# Editing an antibody Fv against bacterial ribosomal protein uL22

The target is the bacterial large ribosomal subunit protein uL22.

Target sequence: MEPTIKYEAKAVQRYLRRAPRKLRLVADLVRGMNVETAINKLKHLNKAGAIEVSKVIRSASANLQDRFEDEVIEMSDLRIKTIMVDEGPTLKRIQPAPQGRAHPIRKRMSHITVIVEKKDESETTEE

Starting Fv, numbered sequentially along each chain: VH: QVQLVQSGAEVKKPGASVKVSCKASGYSFSWNFIHWVRQAPGQGLEWMGRINPYAGRTKYAPRLQDRVTMTRDTSTSTVYMELSSLRSEDTAVYYCARFLLDGSDYWGQGTTVTVSS VL: DVVMTQSPLSLPVTLGQPASISCKSSQSLVKDNGRSGLNWFQQRPGQSPRRLIYEASKRASGVPDRFSGSGSGTDFTLKISRVEAEDVGVYYCMQNLEHPRTFGQGTRLEIK

Backbone model:
């Protein structure tokens, strides 16, 4: 009985200086997409965080290729299985005001996790 | 059709460097590893290393890693292998190769590098 | 480094007769996924190498049925059921279990 080979790999980018809410909007646009299609979409997207999300997707794809270097893994065969944006630390800063009163500003950070996969015929049947 | 076309033969003196190109066509360049293998005259095959053209990530044979550098240019679908501090024992035919899932493979035509005084 | 040892290094064969080439590795070539990291290559005179067998026993696409591979662990064999004139050349085993990839010394097959 041969073991089932799982063609997937993960990449994580931590401590991005971008708000999780804005990154989640970008992540939602590409969730479940073919990797090649997603990267092309993000290249033309005029939203904050598109470049960062694209980089994590590329990193996960390269990790998959490196794991299976003796096989041909084409980008057109990969899809985004999982993409998550987690809240990281919040930086609190004081912005000077003309009347000497400070008011707080908050700089949120994010962590992006991407898992890419290549499904074969045996995996699609869930056996 | 899948092709790997290498640059022409080179004659070098000891201590010099050589840079061999391998231009890929007929398939998606960024998604396939390119391996470099050399063969000294009358000798067997020696694996030198490989490059993932998508990420530019490399692995080299330990006994060459101080002298070999592999790079790629995605805009021209070309990988490069550079070997520095050449010695007479580096005289060989240098091949680039790609391996496929169905067991088949594609090799460049080979590039003869001769190192002589 | 994984050492690959072939025997014989020279193999004269009569046309139409079988040929057998042995390859032994210094360690098991069984990968984490259960597949064997053993390949066989043929290099005809004046040509680039060509893969014949991958995963110890699988024929590469376009390779004639007369070529077969067997073995597991550390002992592997390439067999040619009936040698033809076009089979003249040097045969190499190679492991792709780990880096660096390493080849056997080669077996020169010649027609007697």
């Amino acid at each position: 009985m041969e073991p089932t080979i799982k063609y997937e790999a993960k990449a994580v980018q931590r401590y991005l200086r971008r708000a999780p809410r804005k990154l989640r909007l970008v992540a939602d646009l590409v969730r479940g997409m073919n990797v090649e299609t997603a990267i092309n979409k993000l290249k033309h997207l005029n939203k904050a965080g598109a470049i960062e999300v694209s980089k994590v997707i590329r990193s996960a794809s390269a990790n998959l290729q490196d794991r299976f270097e003796d096989e041909v893994i084409e980008m057109s065969d990969l899809r985004i299985k999982t993409i998550m944006v987690d809240e990281g630390p919040t930086l609190k800063r004081i912005q000077p005001a003309p009347q000497g009163r400070a008011h707080p500003i908050r700089k949120r950070m994010s962590h992006i996790t991407v898992i890419v996969e290549k499904k074969d015929e045996s995996e699609t049947t869930e056996e | 059709q899948v092709q790997l076309v290498q640059s022409g033969a080179e004659v070098k003196k000891p201590g010099a460097s050589v840079k061999v190109s391998c231009k890929a066509s007929g398939y998606s360049f960024s998604w396939n590893f390119i391996h470099w293998v050399r063969q000294a005259p009358g000798q067997g095959l020696e694996w030198m290393g490989r490059i993932n053209p998508y990420a530019g990530r490399t692995k080299y044979a330990p006994r060459l890693q101080d002298r070999v550098t592999m790079t790629r240019d995605t805009s021209t679908s070309t990988v490069y292998m550079e070997l520095s501090s050449l010695r007479s024992e580096d005289t060989a035919v240098y091949y680039c190769a790609r391996f496929l899932l169905d067991g088949s493979d594609y090799w460049g035509q080979g590039t003869t590098v001769t190192v002589s005084s | 480094d994984v050492v690959m040892t072939q025997s014989p290094l020279s193999l004269p064969v009569t046309l139409g007769q079988p040929a057998s080439i042995s390859c032994k590795s210094s360690q098991s070539l069984v990968k984490d996924n259960g597949r064997s990291g053993l390949n066989w290559f043929q290099q005809r005179p004046g040509q680039s190498p060509r893969r014949l067998i991958y995963e110890a026993s699988k024929r590469a696409s376009g390779v004639p049925d007369r070529f077969s591979g067997s073995g597991s662990g550390t002992d592997f064999t390439l067999k040619i059921s009936r040698v033809e004139a076009e089979d003249v050349g040097v045969y190499y085993c190679m492991q792709n279990l780990e880096h660096p990839r390493t080849f056997g010394q080669g077996t020169r097959l010649e027609i007697k």

All structures and binding outcomes here are computed predictions, not measurements.

## Round 1: Light-chain Arg35 to Tyr

Changing light-chain Arg35 to Tyr makes the variant underperform the starting design by a wide margin in silico. This CDR-L1 arginine forms a salt bridge with Glu71, in an acidic loop of the target. Tyrosine has no positive charge to offer, which is the likely problem, although the variant's pose is too uncertain to show new contacts.

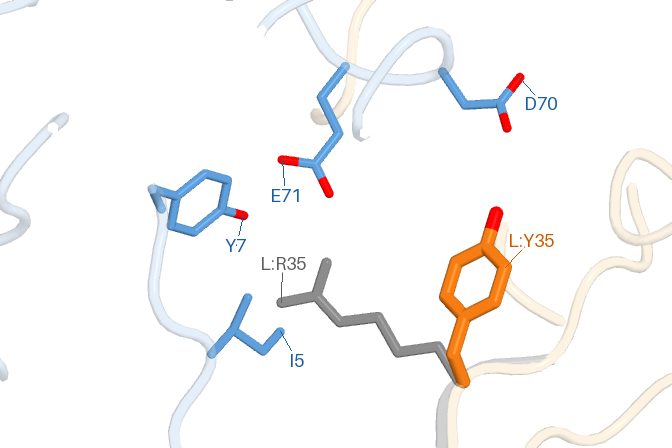
Light-chain Arg35 to Tyr, overlaid on the earlier pose, with the old side chain gray, the new one orange, and target Ile5, Tyr7, Asp70 and Glu71 blue. The close-ups each come from a single predicted structure, whose polar contacts are dashed; the description keeps to bonds found in a majority of the models.

## Round 2: Heavy-chain Arg50 to Phe

Heavy-chain Arg50 to Phe heavily underperforms the working design, still the starting Fv. From CDR-H2, Arg50 pairs with target Glu69. No reliable pose emerges with phenylalanine, but a nonpolar ring would presumably deprive that carboxylate of a charged partner.

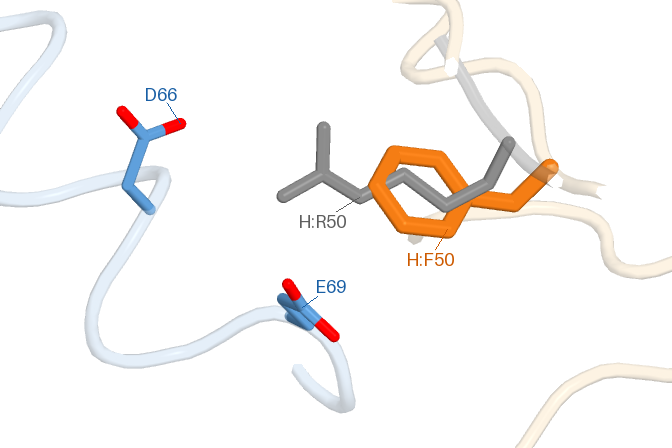
Heavy-chain Arg50 to Phe, beside target Asp66 and Glu69.

## Round 3: Heavy-chain Phe33 to Tyr

With heavy-chain Phe33 to Tyr, the design underperforms in silico. The CDR-H1 phenylalanine rests against target Gln65, Asp66 and Glu69, where a helix gives way to the loop. Tyrosine adds only a hydroxyl, which may be hard to accommodate here, but the variant cannot be placed well enough to tell.

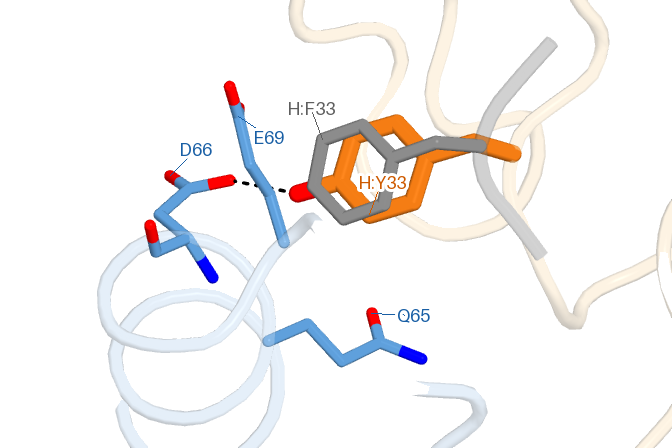
Heavy-chain Phe33 to Tyr, with target Gln65, Asp66 and Glu69.

## Round 4: Heavy-chain Phe33 to Asn

The edit of heavy-chain Phe33 to Asn underperforms severely in the prediction. Again there is no dependable pose. A short amide probably cannot replace the broad surface that the ring lays against target Gln65, Asp66 and Glu69, even though those neighbors are polar.

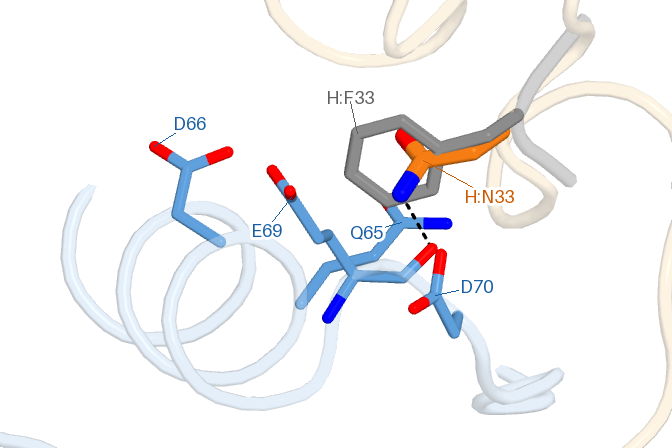
Heavy-chain Phe33 to Asn, near target Gln65, Asp66, Glu69 and Asp70.

## Round 5: Heavy-chain Leu101 to Asn

Heavy-chain Leu101 to Asn greatly outperforms the working design in silico and is carried forward. In CDR-H3, leucine simply leans on target Glu71. Asparagine keeps that contact, adds one with target Val72, and hydrogen bonds to the Val72 backbone.

Loops often leave backbone groups available for pairing, and an amide can satisfy them where a similarly sized hydrocarbon cannot. That new bond plausibly accounts for much of the gain.

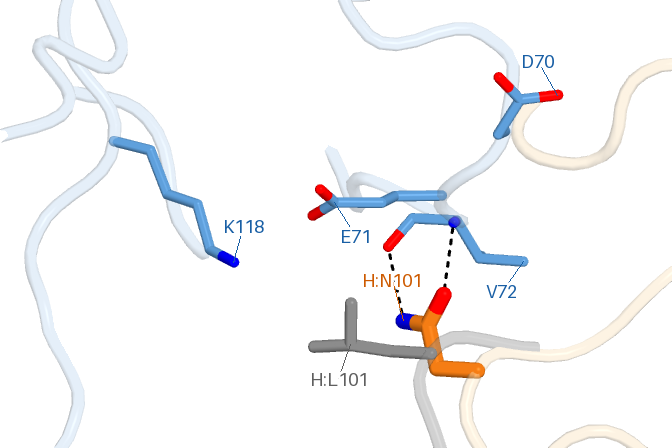
Heavy-chain Leu101 to Asn, with target Asp70, Glu71 and Val72.

## Round 6: Heavy-chain Arg57 to Ile

Against the updated working design, heavy-chain Arg57 to Ile underperforms by a large margin. This CDR-H2 arginine lies along the target helix, hydrogen bonding to Ser59 and Asn63, touching Ala62 and forming a salt bridge with Asp66. Isoleucine only grazes Asp66, apparently lacking both the reach and the charge.

Other contacts go too: heavy-chain Trp31 leaves target Glu74, heavy-chain Asn52 loses its bond to target Asp66, and heavy-chain Tyr54 leaves target Arg58.

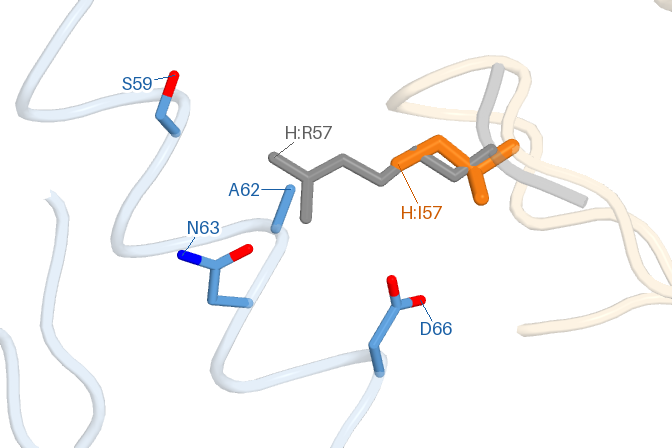
Heavy-chain Arg57 to Ile, along target Ser59, Ala62, Asn63 and Asp66.

## Round 7: Heavy-chain Asn52 to Gln

Editing heavy-chain Asn52 to Gln gives a variant that outperforms in silico, so Gln52 joins Asn101 in the working design. The CDR-H2 asparagine hydrogen bonds to target Gln65 and Asp66. Glutamine keeps the Asp66 bond and trades the other for a bond to the backbone of target Ala62, against which it also sits.

The extra methylene seems to bring the amide to a better position on the helix, even though heavy-chain Tyr54 gives up its contact with target Gln65.

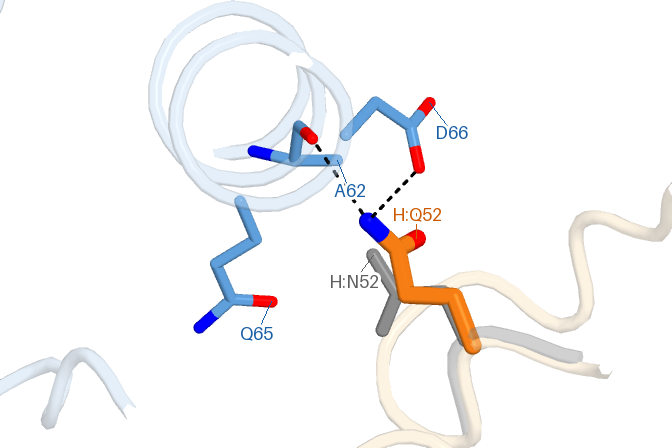
Heavy-chain Asn52 to Gln, facing target Ala62, Gln65 and Asp66.

## Round 8: Light-chain Ser36 to Asn

Light-chain Ser36 to Asn comes out about level with the working design and is not kept. Neither side chain at this CDR-L1 position makes a consistent contact with the target, which probably explains the indifference.

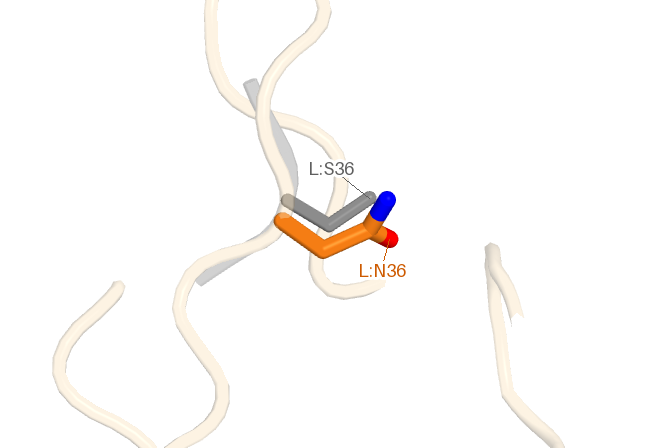
Light-chain Ser36 to Asn, with no target residue near enough to draw.

## Round 9: Heavy-chain Arg57 to Phe

In silico, heavy-chain Arg57 to Phe underperforms. The ring covers target Ala62 and Asp66, but cannot reproduce arginine's hydrogen bond to Asn63 or its salt bridge with Asp66. The bonds from heavy-chain Gln52 to target Asp66 and from heavy-chain Asn101 to the target Val72 backbone also disappear.

Heavy-chain Trp31 picks up contacts with target Ser61, Gln65 and Ile73, but these appear insufficient to compensate.

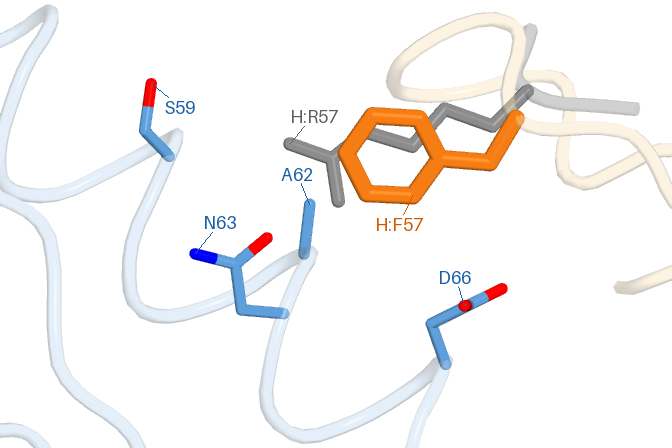
Heavy-chain Arg57 to Phe, beside target Ser59, Ala62, Asn63 and Asp66.

## Round 10: Heavy-chain Arg57 to Met

Taking heavy-chain Arg57 to Met leaves the design underperforming badly in the prediction. Methionine reaches target Ala62 and Asp66 but makes none of arginine's polar bonds, suggesting that a long, flexible chain is not enough.

Nearby, heavy-chain Gln52 swaps its bond to target Asp66 for one to Gln65, and heavy-chain Tyr54 loses target Ala62. The contacts do not clearly explain why methionine costs more than phenylalanine.

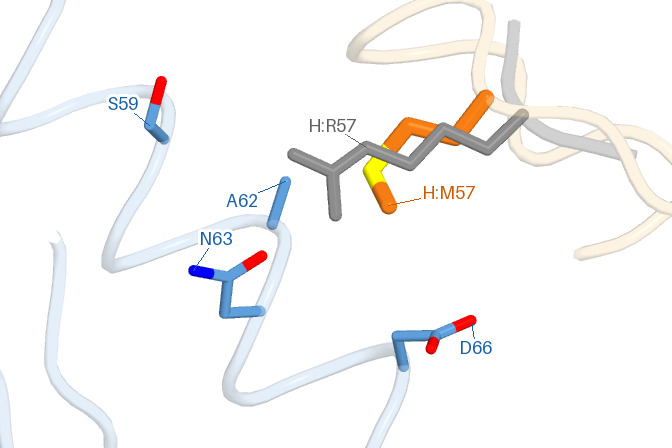
Heavy-chain Arg57 to Met, with target Ser59, Ala62, Asn63 and Asp66.

## Round 11: Light-chain Arg101 to Thr

Light-chain Arg101 to Thr markedly underperforms, falling far behind the working design. The CDR-L3 arginine forms salt bridges with both target Glu69 and Asp70, whereas threonine holds no lasting contact. Light-chain Asn96 also loses its hydrogen bond to Asp70. A short, neutral residue likely leaves this pair of acids poorly compensated.

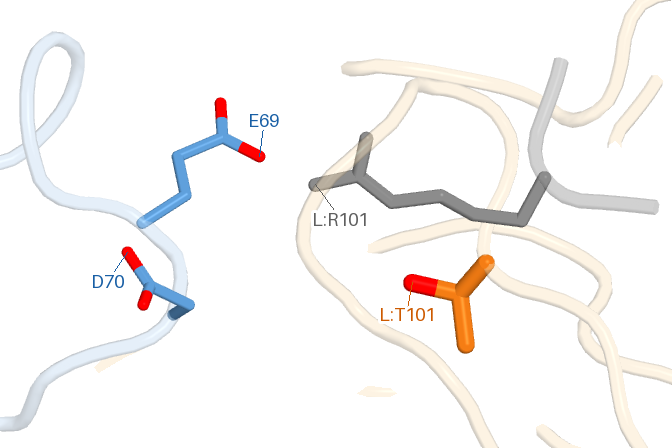
Light-chain Arg101 to Thr, opposite target Glu69 and Asp70.

## Round 12: Heavy-chain Asn101 to Met

The variant carrying heavy-chain Asn101 to Met underperforms greatly in silico. Methionine still touches target Val72, but loses the Glu71 contact and cannot supply the side-chain hydrogen bond to the Val72 backbone. Together with the original leucine, it suggests that hydrophobic contact is a poor substitute for the amide here.

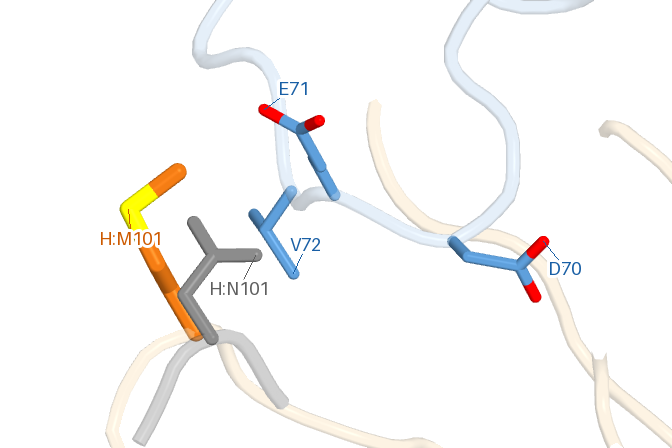
Heavy-chain Asn101 to Met, near target Asp70, Glu71 and Val72.

## Round 13: Heavy-chain Tyr54 to Leu

Heavy-chain Tyr54 to Leu underperforms the working design. The CDR-H2 tyrosine spans target Arg58, Ala62 and Met75, while leucine reaches only Ser61 and Ala62. Heavy-chain Asn101 also loses its bond to the target Val72 backbone. The larger, flat ring may bridge this helical surface better and help steady the whole pose.

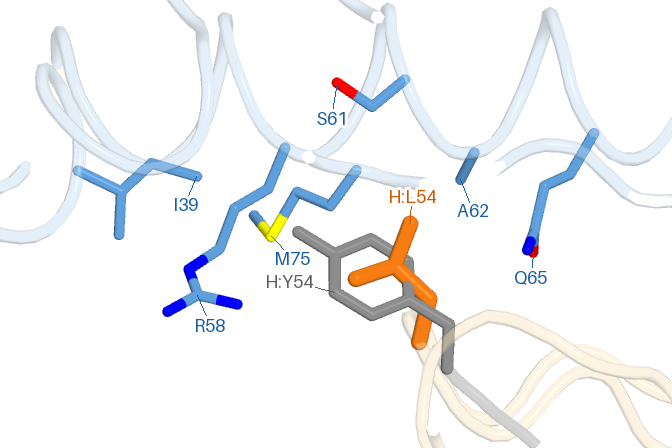
Heavy-chain Tyr54 to Leu, among target residues including Arg58, Ser61, Ala62 and Met75.

## Round 14: Heavy-chain Phe33 to Lys

Heavy-chain Phe33 to Lys roughly ties in silico, and phenylalanine stays. Where the ring rests on target Gln65 and Glu69, lysine hydrogen bonds to both backbones and still lies against Glu69.

Light-chain His99 gains packing against Glu69, but light-chain Arg101 loses its salt bridge to that residue, and heavy-chain Asn101 loses contact with target Glu71. The gains and losses may simply cancel.

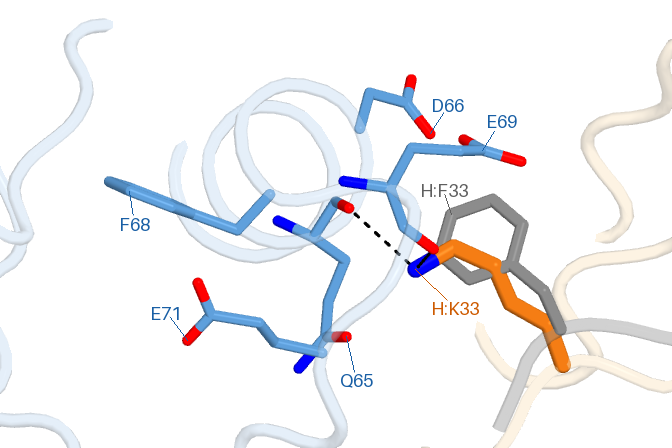
Heavy-chain Phe33 to Lys, with target Gln65, Asp66, Phe68, Glu69 and Glu71.

## Round 15: Heavy-chain Asn101 to Tyr

With heavy-chain Asn101 to Tyr, the variant underperforms in the prediction. Despite its size, tyrosine only brushes target Val72, giving up both the backbone bond and the Glu71 contact. Its hydroxyl probably sits too far out to stand in for the amide. New contacts from heavy-chain Trp31 and Gln52 to target Gln65 do not appear to cover the loss.

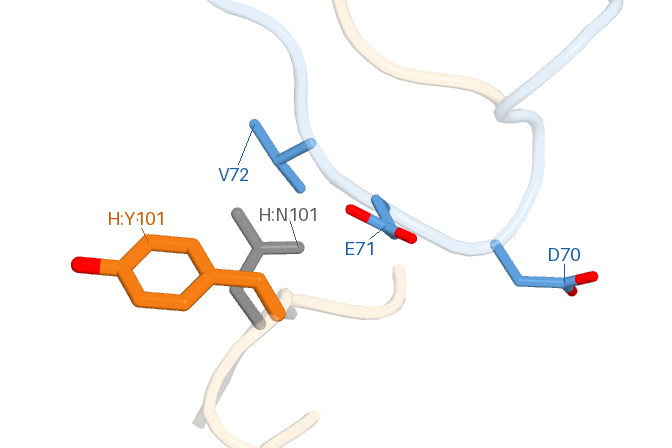
Heavy-chain Asn101 to Tyr, beside target Asp70, Glu71 and Val72.

## Round 16: Heavy-chain Arg57 to Pro

Heavy-chain Arg57 to Pro underperforms by a wide margin in silico. Arginine's contacts with target Ala62, Asn63 and Asp66 shrink to a glancing touch on Asp66, and heavy-chain Tyr54 loses target Ala62. Proline might also strain CDR-H2, but the missing charge and hydrogen bonding are common to every replacement tried here.

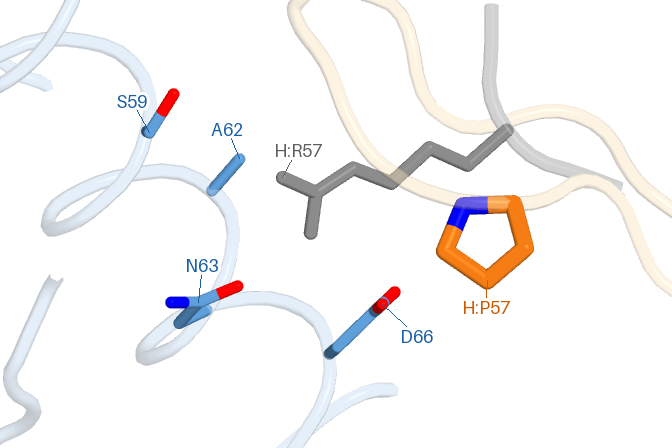
Heavy-chain Arg57 to Pro, along target Ser59, Ala62, Asn63 and Asp66.

## The resulting design and what the target wants

The best design overall carries heavy-chain Leu101 to Asn and heavy-chain Asn52 to Gln. It far outperforms the starting Fv in silico, with moderate confidence in its predicted interface.

Final sequence: VH: QVQLVQSGAEVKKPGASVKVSCKASGYSFSWNFIHWVRQAPGQGLEWMGRIQPYAGRTKYAPRLQDRVTMTRDTSTSTVYMELSSLRSEDTAVYYCARFLNDGSDYWGQGTTVTVSS VL: DVVMTQSPLSLPVTLGQPASISCKSSQSLVKDNGRSGLNWFQQRPGQSPRRLIYEASKRASGVPDRFSGSGSGTDFTLKISRVEAEDVGVYYCMQNLEHPRTFGQGTRLEIK

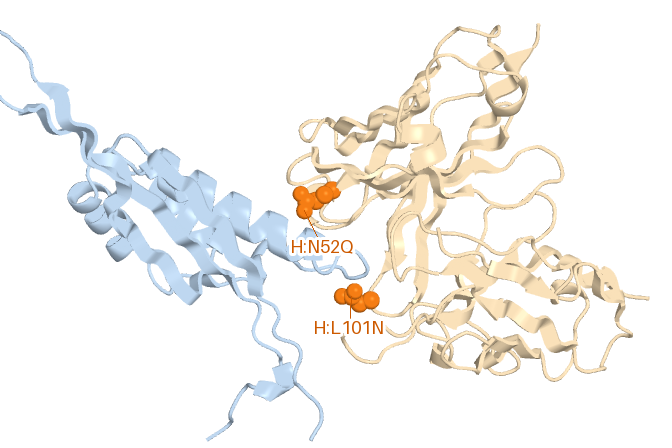
The whole final complex, with the target pale blue, the binder pale orange, and the edited heavy-chain Gln52 and Asn101 side chains as orange spheres.

The predictions favor long, positively charged side chains facing the target's acids: heavy-chain Arg57 at Asp66, heavy-chain Arg50 at Asp66 and Glu69, light-chain Arg101 at Glu69 and Asp70, and light-chain Arg35 at Glu71. Every neutral replacement tried at these positions underperforms.

They also favor amides sized to reach the target backbone, namely heavy-chain Asn101 at Val72 and heavy-chain Gln52 at Ala62. For packing, they prefer tyrosine over leucine at heavy-chain 54, while heavy-chain 33 takes phenylalanine or lysine about equally well.

On this computed evidence, avoid neutralizing those arginines, placing leucine, methionine or tyrosine at heavy-chain 101, or putting tyrosine or asparagine at heavy-chain 33.